Side-chain swaps in a nanobody against RsfS

A tryptophan on a strand of the target lies amid the site studied here, with an asparagine-bearing loop on one side and a helix carrying a phenylalanine and a tyrosine on another. The target is the ribosomal silencing factor RsfS from Spirochaetota, and the binder is a nanobody. Every structure and effect on binding below is a computed estimate, and none is a measurement.

Target sequence: MEKLISDLVSLINEKSGENLKVYDVSEITTITKFVFIVTANSNIHAQSLTKYVTDALLENNYGQYLMSKNVETNNPWILVDASDIIFHIFEAESREFYNLEKLYIRGTCLV

Starting nanobody: QVKLQESGGGLVQPGESLTLSCAVSVRTSSIYALGWYRQAPGKQREMVASILDSGNTKYLDSVKGRFTVSRDNTKNTVKLQMNSLKPEDTAIYYCNAYDVTPGRAAAYWGQGTQVTVSS

Predicted starting complex, target first:
Amino acid sequence: MEKLISDLVSLINEKSGENLKVYDVSEITTITKFVFIVTANSNIHAQSLTKYVTDALLENNYGQYLMSKNVETNNPWILVDASDIIFHIFEAESREFYNLEKLYIRGTCLV
Amino acid sequence: QVKLQESGGGLVQPGESLTLSCAVSVRTSSIYALGWYRQAPGKQREMVASILDSGNTKYLDSVKGRFTVSRDNTKNTVKLQMNSLKPEDTAIYYCNAYDVTPGRAAAYWGQGTQVTVSS
Repeated sequence: MEKLISDLVSLINEKSGENLKVYDVSEITTITKFVFIVTANSNIHAQSLTKYVTDALLENNYGQYLMSKNVETNNPWILVDASDIIFHIFEAESREFYNLEKLYIRGTCLV
Repeated sequence: QVKLQESGGGLVQPGESLTLSCAVSVRTSSIYALGWYRQAPGKQREMVASILDSGNTKYLDSVKGRFTVSRDNTKNTVKLQMNSLKPEDTAIYYCNAYDVTPGRAAAYWGQGTQVTVSS
């Protein structure tokens, strides 16, 4: 798990994800352990980040945990649920409005 | 798991009003964000209005002042009041829900309801 999280952080940064936050929420819930929140600079960039993240999960044998089956590509908020790991990929204006960080403030911010 | 059913679409004249309604199959008090998207033929789907569990709202700039989104957690519905309708509002309107509950986090979409404003 720790290596996978580190690899995902590196991947997202390498692919120009902006303002990446990663929360350890294992003390808040027993189902999900990590939540990633990242900003994309366009919808095309958001779709690309989604593909990189889902491909990385598949390559690390997390394919059986991918629960988001119908990711809408024309969407300012893309949500990927991999059970232990959740990703929120936002266009910038939507990230500010939805303010999901408030839900995870009681967790530990790793990035 | 969450089912969304839109209603209230139809054909109207410019300047008229419509109310869209969306029935949600779970308690909407547990849903972080509810809202409405639309898609006109040959165009990308766009967010029209969104409402959070806090009551905070966001609107597409071109509909601000004309459209109002509301949620009723006692009836498990989200509504879009559309006033002063224009031909450019013609689209299929989709109800949307974001559930951020751990273990069932997902975005959900309805089948859509057609709104046509005659030119």

Numbering is sequential along each chain and follows no antibody scheme. Swaps are always in the binder, and each variant is made from the running best, initially the starting design, and compared with it. Both chains have a Tyr98. The binder's, in CDR3, lies against the target's Trp77, while the target's is surrounded by CDR1 and CDR2.

Would Ser50 to Ile, Ala105 to His and Ala106 to Phe make the binder worse or better? Much worse, by prediction. Ser50 in CDR2 hydrogen-bonds to the target's Tyr98. In CDR3, Ala105 rests on the target's Leu79 and Ile86, and Ala106 grazes that same leucine. The variant has no reliable pose. Isoleucine cannot make serine's bond, and two rings may crowd the space the alanines occupy.

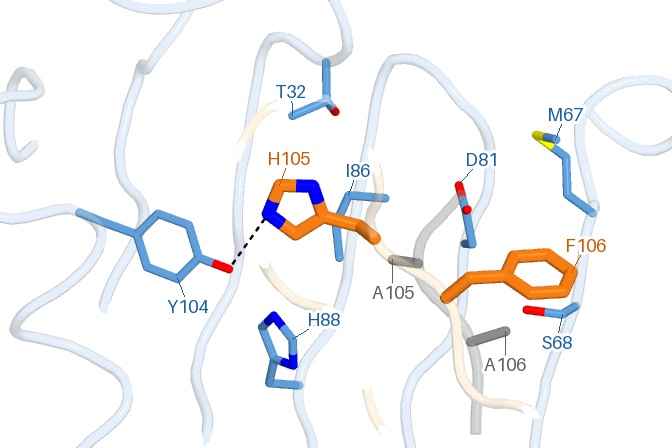
Ala105 to His and Ala106 to Phe near the target's Asp81, Ile86 and His88, with old side chains gray, new ones orange and target residues blue. Throughout, dashed lines are the polar contacts of just the one model drawn; some don't hold up in repeat predictions, and the text doesn't count them.

Do Leu52 to Tyr, Tyr98 to Trp and Arg104 to Gly impair binding? Yes, predicted binding falls sharply. Leu52 in CDR2 nestles against the target's Phe97 and Tyr98. The binder's Tyr98 hydrogen-bonds to the target's Asn75 and Trp77 backbone and presses on its Trp77 and Leu79. Arg104 in CDR3 has no lasting partner. No dependable complex emerges, perhaps because two fitted side chains grow at once.

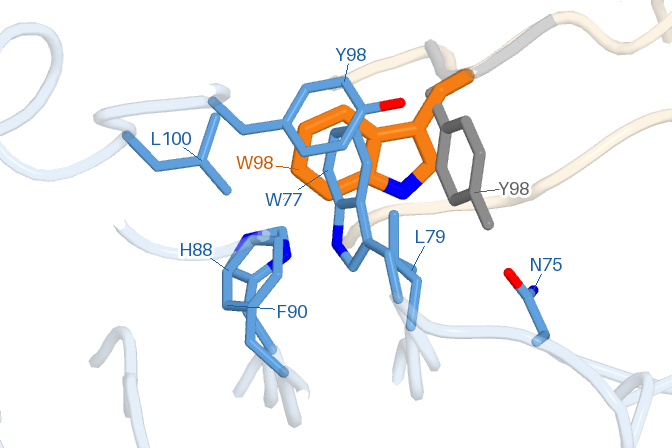
Tyr98 to Trp, overlaid on the earlier pose, with the target's Asn75, Trp77 and Leu79.

Do Tyr98 to Thr and Pro102 to Ile leave binding intact? Yes, in the prediction it is essentially untouched, and the running best stands. Threonine still meets the target's Trp77 but gives up tyrosine's hydrogen bonds and its contact with the target's Leu79. Ile102 in CDR3 keeps proline's contact with the target's Thr29 and adds its Ile28, while the binder's Val100 reaches the target's His88. New nonpolar contact may offset the losses.

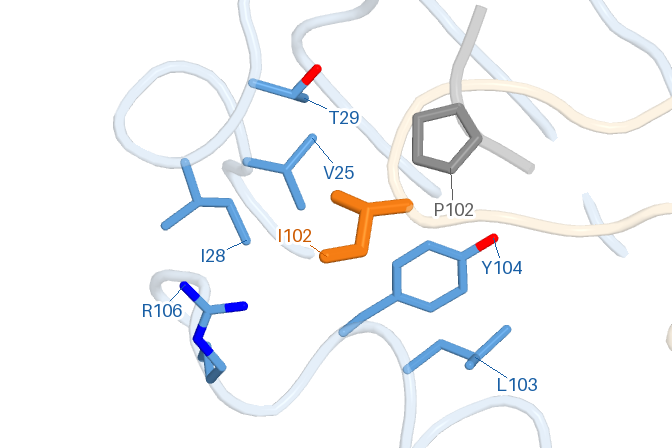
Pro102 to Ile beside the target's Ile28 and Thr29, with the old binder overlaid on the new pose.

What is the binding verdict on Leu52 to Tyr, Lys58 to Tyr and Ala105 to Leu? Unfavorable, with far weaker binding expected. Leu52 and Lys58 in CDR2 both lean on the target's Phe97, and Ala105 on its Leu79 and Ile86. The variant cannot be placed with confidence. Such surfaces suit nonpolar partners, but these bulkier ones may not fit.

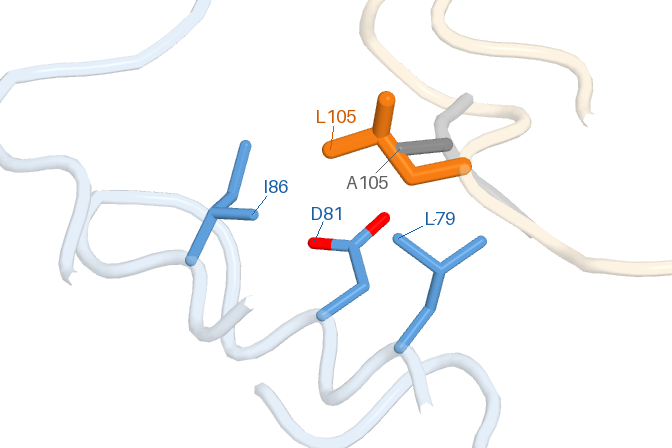
Ala105 to Leu with the target's Leu79, Asp81 and Ile86.

Hypothetically, would Ser50 to Asn, Tyr98 to Trp and Ala106 to Pro weaken binding or strengthen it? The prediction weakens it greatly. Asn50 lies on the target's Phe97 and drops serine's bond to the target's Tyr98. Trp98 touches the target's Asn70 and Trp77 without tyrosine's hydrogen bonds, and Pro106 slips off the target's Leu79. The binder's framework Tyr37 also loses its bond to the target's Asn75. Polar anchoring seems to fail in several places together.

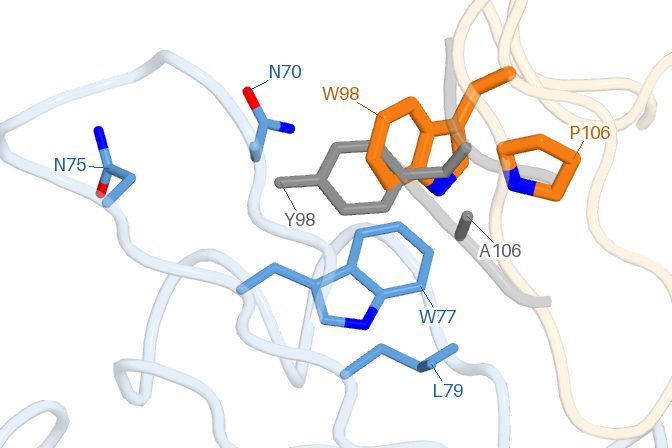
Tyr98 to Trp and Ala106 to Pro with the target's Asn70, Asn75, Trp77 and Leu79.

Is binding impaired by Lys58 to Val, Tyr98 to Phe and Gly103 to Thr? Yes, severely in the model, which settles on no credible arrangement. Valine may be too short to follow lysine along the target's Phe97, and phenylalanine lacks tyrosine's hydrogen-bonding hydroxyl. Threonine adds a branch where CDR3's glycine skims the target's Ile31 and Thr32. Any of these could contribute.

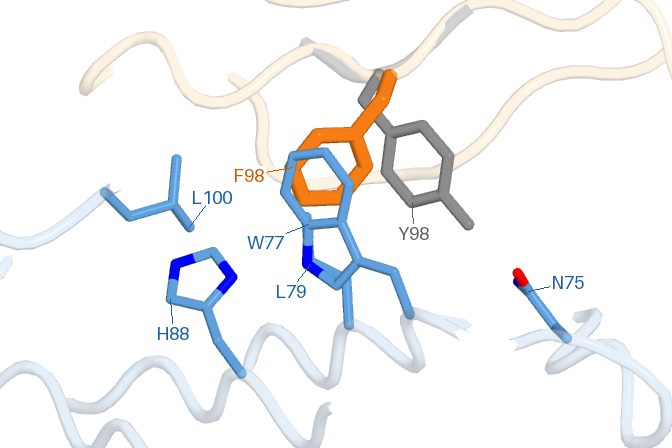
Tyr98 to Phe, overlaid on the earlier pose, with the target's Asn75, Trp77 and Leu79.

Does binding survive Leu52 to Ile, Tyr98 to Trp and Gly103 to Leu intact? No, it is predicted to weaken. Ile52 preserves the contacts with the target's Phe97 and Tyr98. The binder's Leu103 reaches well beyond glycine, to the target's Ile28, Thr29, Leu103 and Tyr104, and its backbone bonds to the last of these. Trp98 keeps tyrosine's packing but loses its hydrogen bonds, and the binder's Val100 leaves the target's Trp77. Those losses apparently outweigh the added contact.

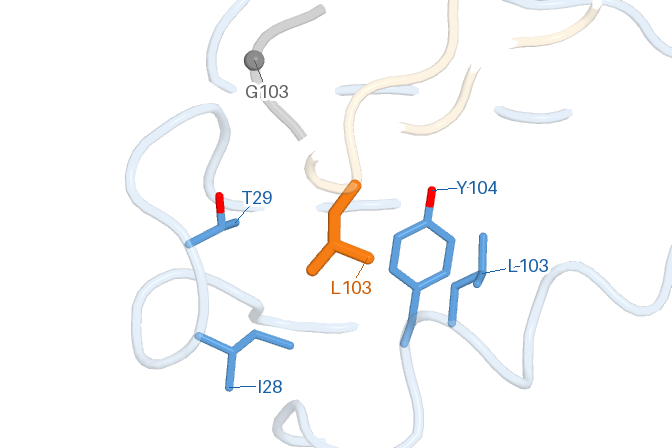
Gly103 to Leu among the target's Ile28, Thr29, Leu103 and Tyr104, with the old binder overlaid on the new pose.

What is the verdict on Tyr32 to Ile and Ala33 to Leu? Strongly unfavorable for computed binding. In CDR1, Tyr32 bonds to the backbone of the target's Tyr98 and covers its Leu100 and Leu103, while Ala33 sits against the target's Tyr98. The variant's position is uncertain. Isoleucine removes a ring and a hydroxyl, and leucine may need more room than alanine's niche offers.

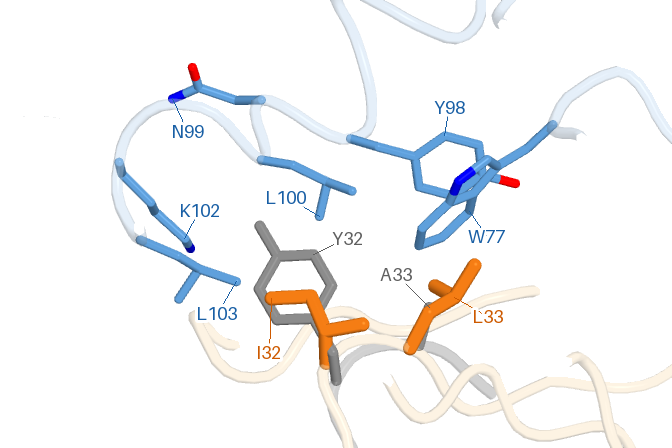
Tyr32 to Ile and Ala33 to Leu near the target's Tyr98, Leu100 and Leu103.

Would Ser50 to Met and Lys58 to Ile make for a worse binder or a better one? A far worse one is predicted, with no trustworthy pose. Methionine replaces the small hydrogen-bonding partner of the target's Tyr98 with a long nonpolar chain. Isoleucine removes lysine's charge and flexibility beside the target's Phe97. These aromatic residues seem to need more than a greasy surface.

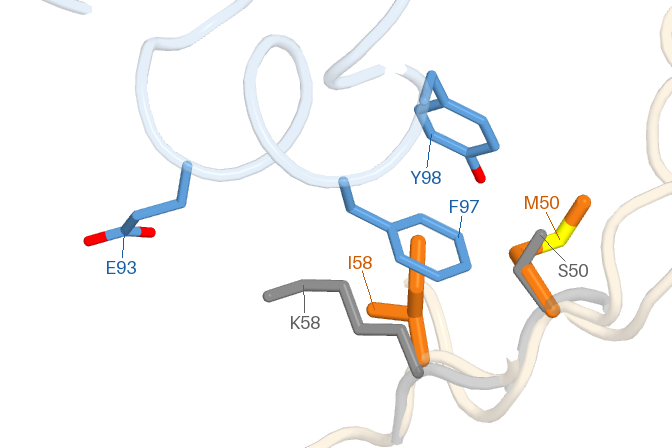
Lys58 to Ile and Ser50 to Met, overlaid on the earlier pose, with the target's Glu93, Phe97 and Tyr98.

Do Tyr98 to Arg and Ala106 to Gly harm binding? Yes, the expected loss is large. Arginine reproduces tyrosine's bonds to the target's Asn75 and Trp77 backbone and still lies on that tryptophan, but it misses the target's Leu79. Gly106 brushes that leucine, as alanine does. The binder's Tyr37 and Ser50 also lose packing. Matching the hydrogen bonds is evidently not enough, though glycine may also loosen the loop.

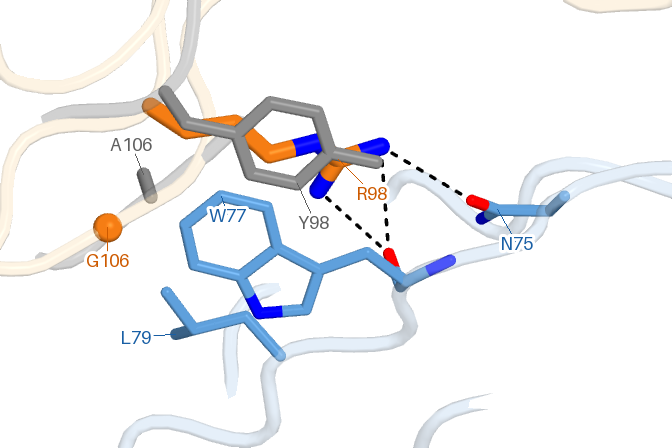
Tyr98 to Arg and Ala106 to Gly with the target's Asn75, Trp77 and Leu79.

Do Tyr32 to Ser and Ala107 to Gln leave binding intact? Yes, and they improve it in the prediction, so this variant becomes the running best. Ser32 gives up all of tyrosine's steady contacts. Gln107 in CDR3 just reaches the target's Asn75 and Leu79, where alanine has no stable contact, and the binder's Pro102 shifts from the target's Thr29 to its Ile28. These contacts do not explain the gain.

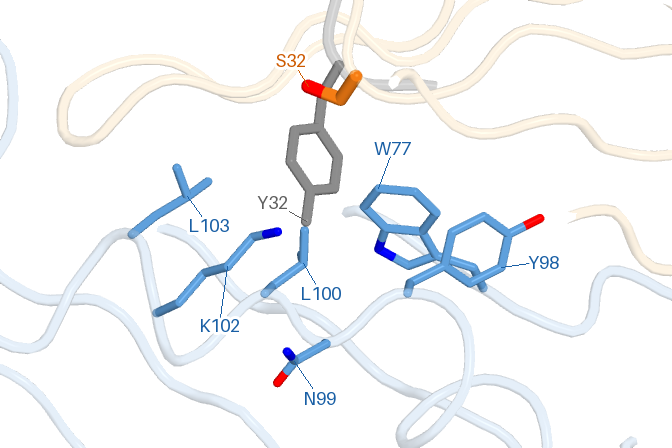
Tyr32 to Ser near the target's Tyr98, Leu100 and Leu103.

What is the binding verdict on Ser32 to Tyr, Gly103 to Ala and Ala106 to Ser? Favorable, with stronger predicted binding, and all three swaps join Gln107 in the running best. Where serine has no steady partner, Tyr32 bonds to the backbone of the target's Tyr98 and Asn99 and lies across its Leu100, Lys102 and Leu103. Ala103 turns glycine's glancing contact into packing on the target's Thr29 and a backbone hydrogen bond to its Thr32. Ser106 lightly meets the target's Asp81 as well as its Leu79. The restored ring and a well-placed methyl group plausibly both help, but their shares cannot be separated.

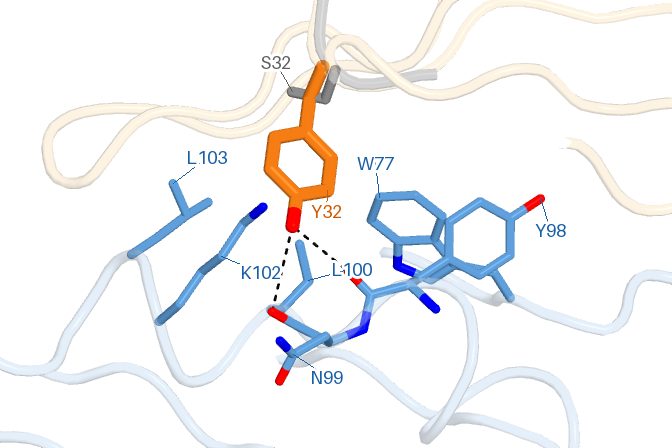
Ser32 to Tyr with the target's Tyr98, Asn99, Leu100, Lys102 and Leu103.

Hypothetically, would Ser50 to His, Leu52 to Tyr and Ser106 to Gly make binding worse or better? Much worse in the model, which cannot seat the variant reliably. Two rings replace the compact pair facing the target's Phe97 and Tyr98, so crowding is a reasonable suspicion. Glycine also removes a side chain that only grazes the target's Leu79 and Asp81.

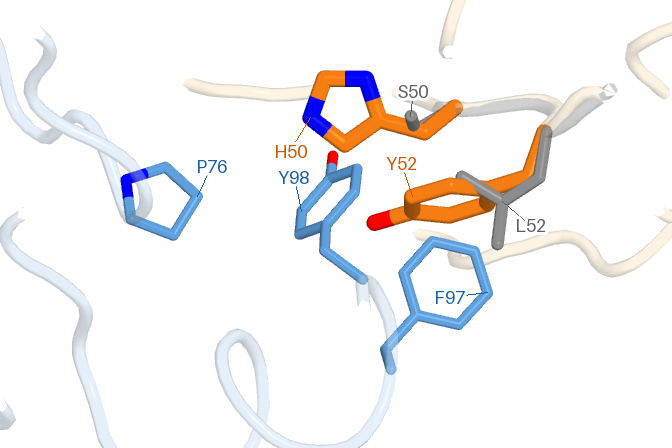
Ser50 to His and Leu52 to Tyr, overlaid on the earlier pose, with the target's Pro76, Phe97 and Tyr98.

Do Ser50 to Arg, Leu52 to Tyr and Tyr98 to Gly impair binding? Yes, predicted binding drops steeply and the pose is unresolved. CDR2 gains bulk against the target's Phe97 and Tyr98, while glycine strips away the side chain that holds the target's Asn75, Trp77 and Leu79. One patch is probably overfilled and the other left hollow.

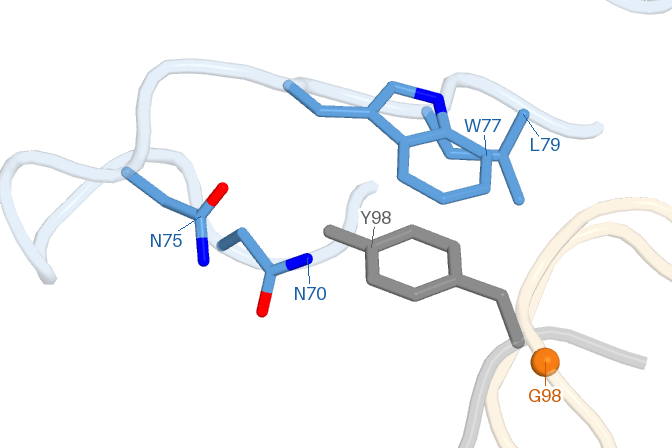
Tyr98 to Gly with the target's Asn70, Asn75, Trp77 and Leu79.

Is binding left intact by Thr28 to Ile and Arg104 to Gly? Yes, it is computed to be about the same, and neither swap is kept. Position 28 in CDR1 has no steady contact with either side chain. Position 104 skims the target's Thr32 and Ile86 before and after, which suggests that arginine's length and charge add little.

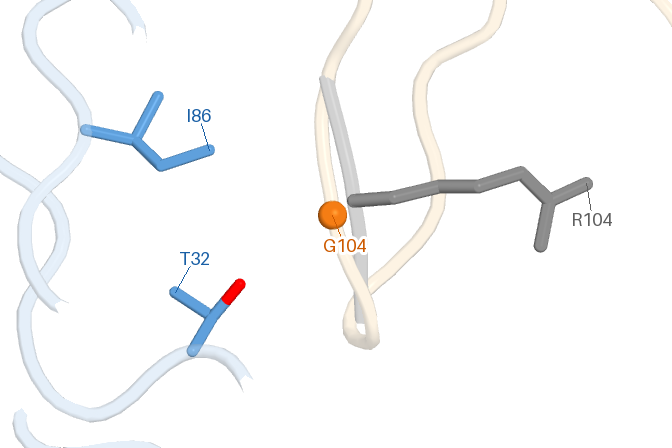
Arg104 to Gly near the target's Thr32 and Ile86.

What is the verdict on Tyr98 to Arg and Gln107 to Glu? Unfavorable, with weaker modelled binding. Arginine again keeps tyrosine's hydrogen bonds and loses the target's Leu79. Gln107 hydrogen-bonds to the target's Asn70 in the running best, whereas glutamate only brushes the target's Asn75. Glutamate's side chain cannot donate a hydrogen bond as an amide can, which may account for part of the loss.

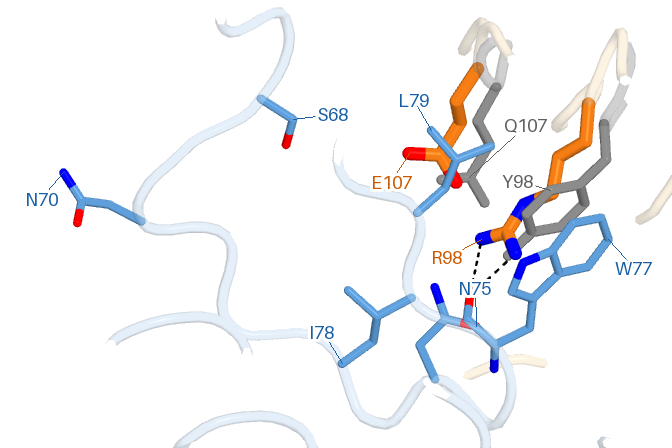
Tyr98 to Arg and Gln107 to Glu with the target's Asn70, Asn75, Trp77 and Leu79.

Would Tyr32 to Ala and Ser106 to Asp make the binder worse or better? Worse, as predicted. Alanine abandons tyrosine's backbone bonds and its cover of the target's Leu100, Lys102 and Leu103. Asp106 puts a negative charge close to the target's Asp81, where serine is neutral. Repulsion is a plausible contributor, especially since an earlier variant improves without the Tyr32 ring.

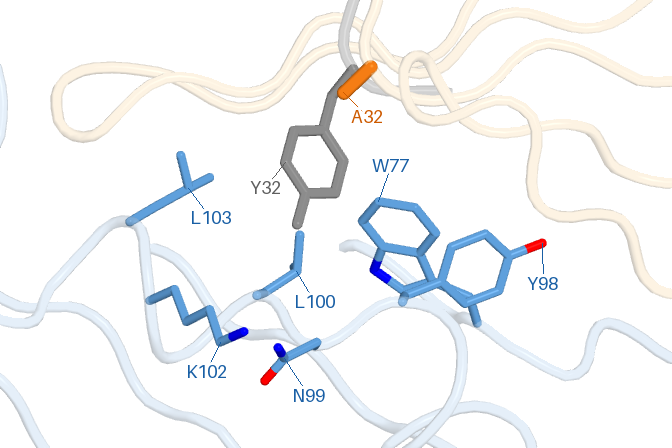
Tyr32 to Ala near the target's Tyr98, Asn99, Leu100, Lys102 and Leu103.

Do Ser50 to Gln, Val100 to Ile and Thr101 to Ile impair binding? Yes, the prediction is weaker. Gln50 keeps serine's bond to the target's Tyr98, and Ile100 keeps valine's contacts with the target's Trp77, His88 and Leu103. Position 101 in CDR3 still only grazes the target's Tyr104. The binder's Ala33 loses the target's Tyr98, but new contacts appear elsewhere, so the cause is unclear.

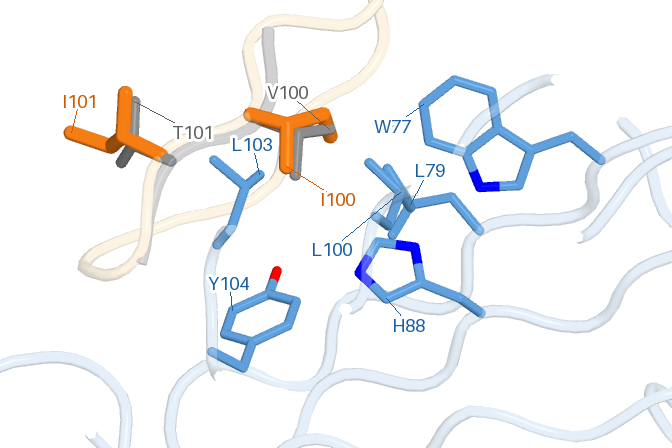
Val100 to Ile and Thr101 to Ile with the target's Trp77, His88, Leu103 and Tyr104.

Do Thr57 to Ile and Arg104 to Ser leave binding intact? Yes, no real change is predicted, and the running best stands. Position 57 in CDR2 stays in faint contact with the target's Phe97, as position 104 does with its Thr32 and Ile86. Both seem too peripheral for these swaps to matter.

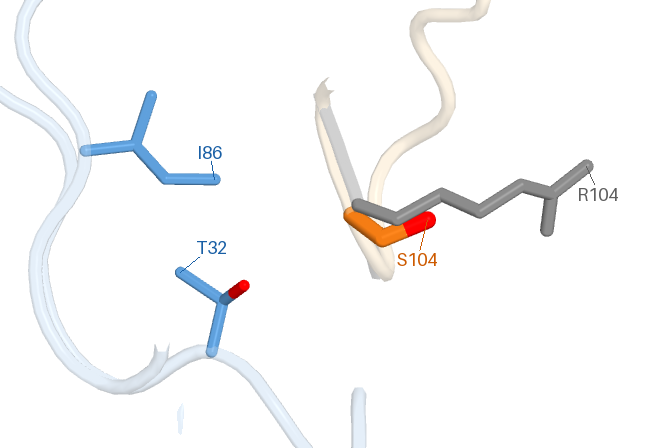
Arg104 to Ser near the target's Thr32 and Ile86.

The best design overall differs from the start by Gly103 to Ala, Ala106 to Ser and Ala107 to Gln, with Tyr32 restored. It is predicted to bind better than the start, through a confidently modelled interface.

Final nanobody: QVKLQESGGGLVQPGESLTLSCAVSVRTSSIYALGWYRQAPGKQREMVASILDSGNTKYLDSVKGRFTVSRDNTKNTVKLQMNSLKPEDTAIYYCNAYDVTPARASQYWGQGTQVTVSS

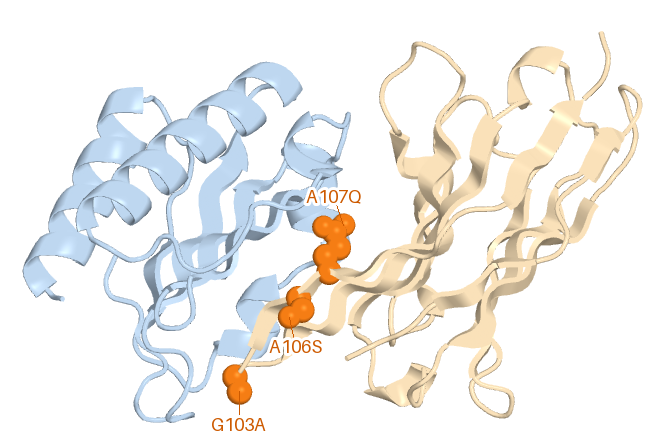
The whole final complex, with the target pale blue, the binder pale orange and side chains that differ from the start as orange spheres.

Around the target's Trp77, the predictions favor a tyrosine at binder position 98, which combines hydrogen bonds with packing that extends to the target's Leu79. Threonine is tolerated alongside Ile102, but every variant with Trp, Phe, Arg or Gly there fares worse. The binder's Val100 adds nonpolar cover, and its Tyr37 and Gln107 supply neutral polar partners for the target's Asn75 and Asn70.

Against the target's Phe97 and Tyr98, they favor a small Ala33, a small hydrogen-bonding Ser50, an aliphatic Leu52 and a long Lys58, which also forms a salt bridge with the target's Glu93. The binder's Tyr32 suits the neighboring Leu100 and Leu103 of the target, though it is not indispensable. Alanines at binder positions 103 and 105 suit the target's Thr29 and its Leu79 and Ile86, respectively, while binder positions 28, 57 and 104 appear permissive.

The predictions disfavor extra bulk at binder positions 33, 50, 52 and 105, replacing Lys58 with uncharged side chains, and acidic residues at 106 and 107, the former close to the target's Asp81. Because the swaps come in groups, each of these preferences remains an inference.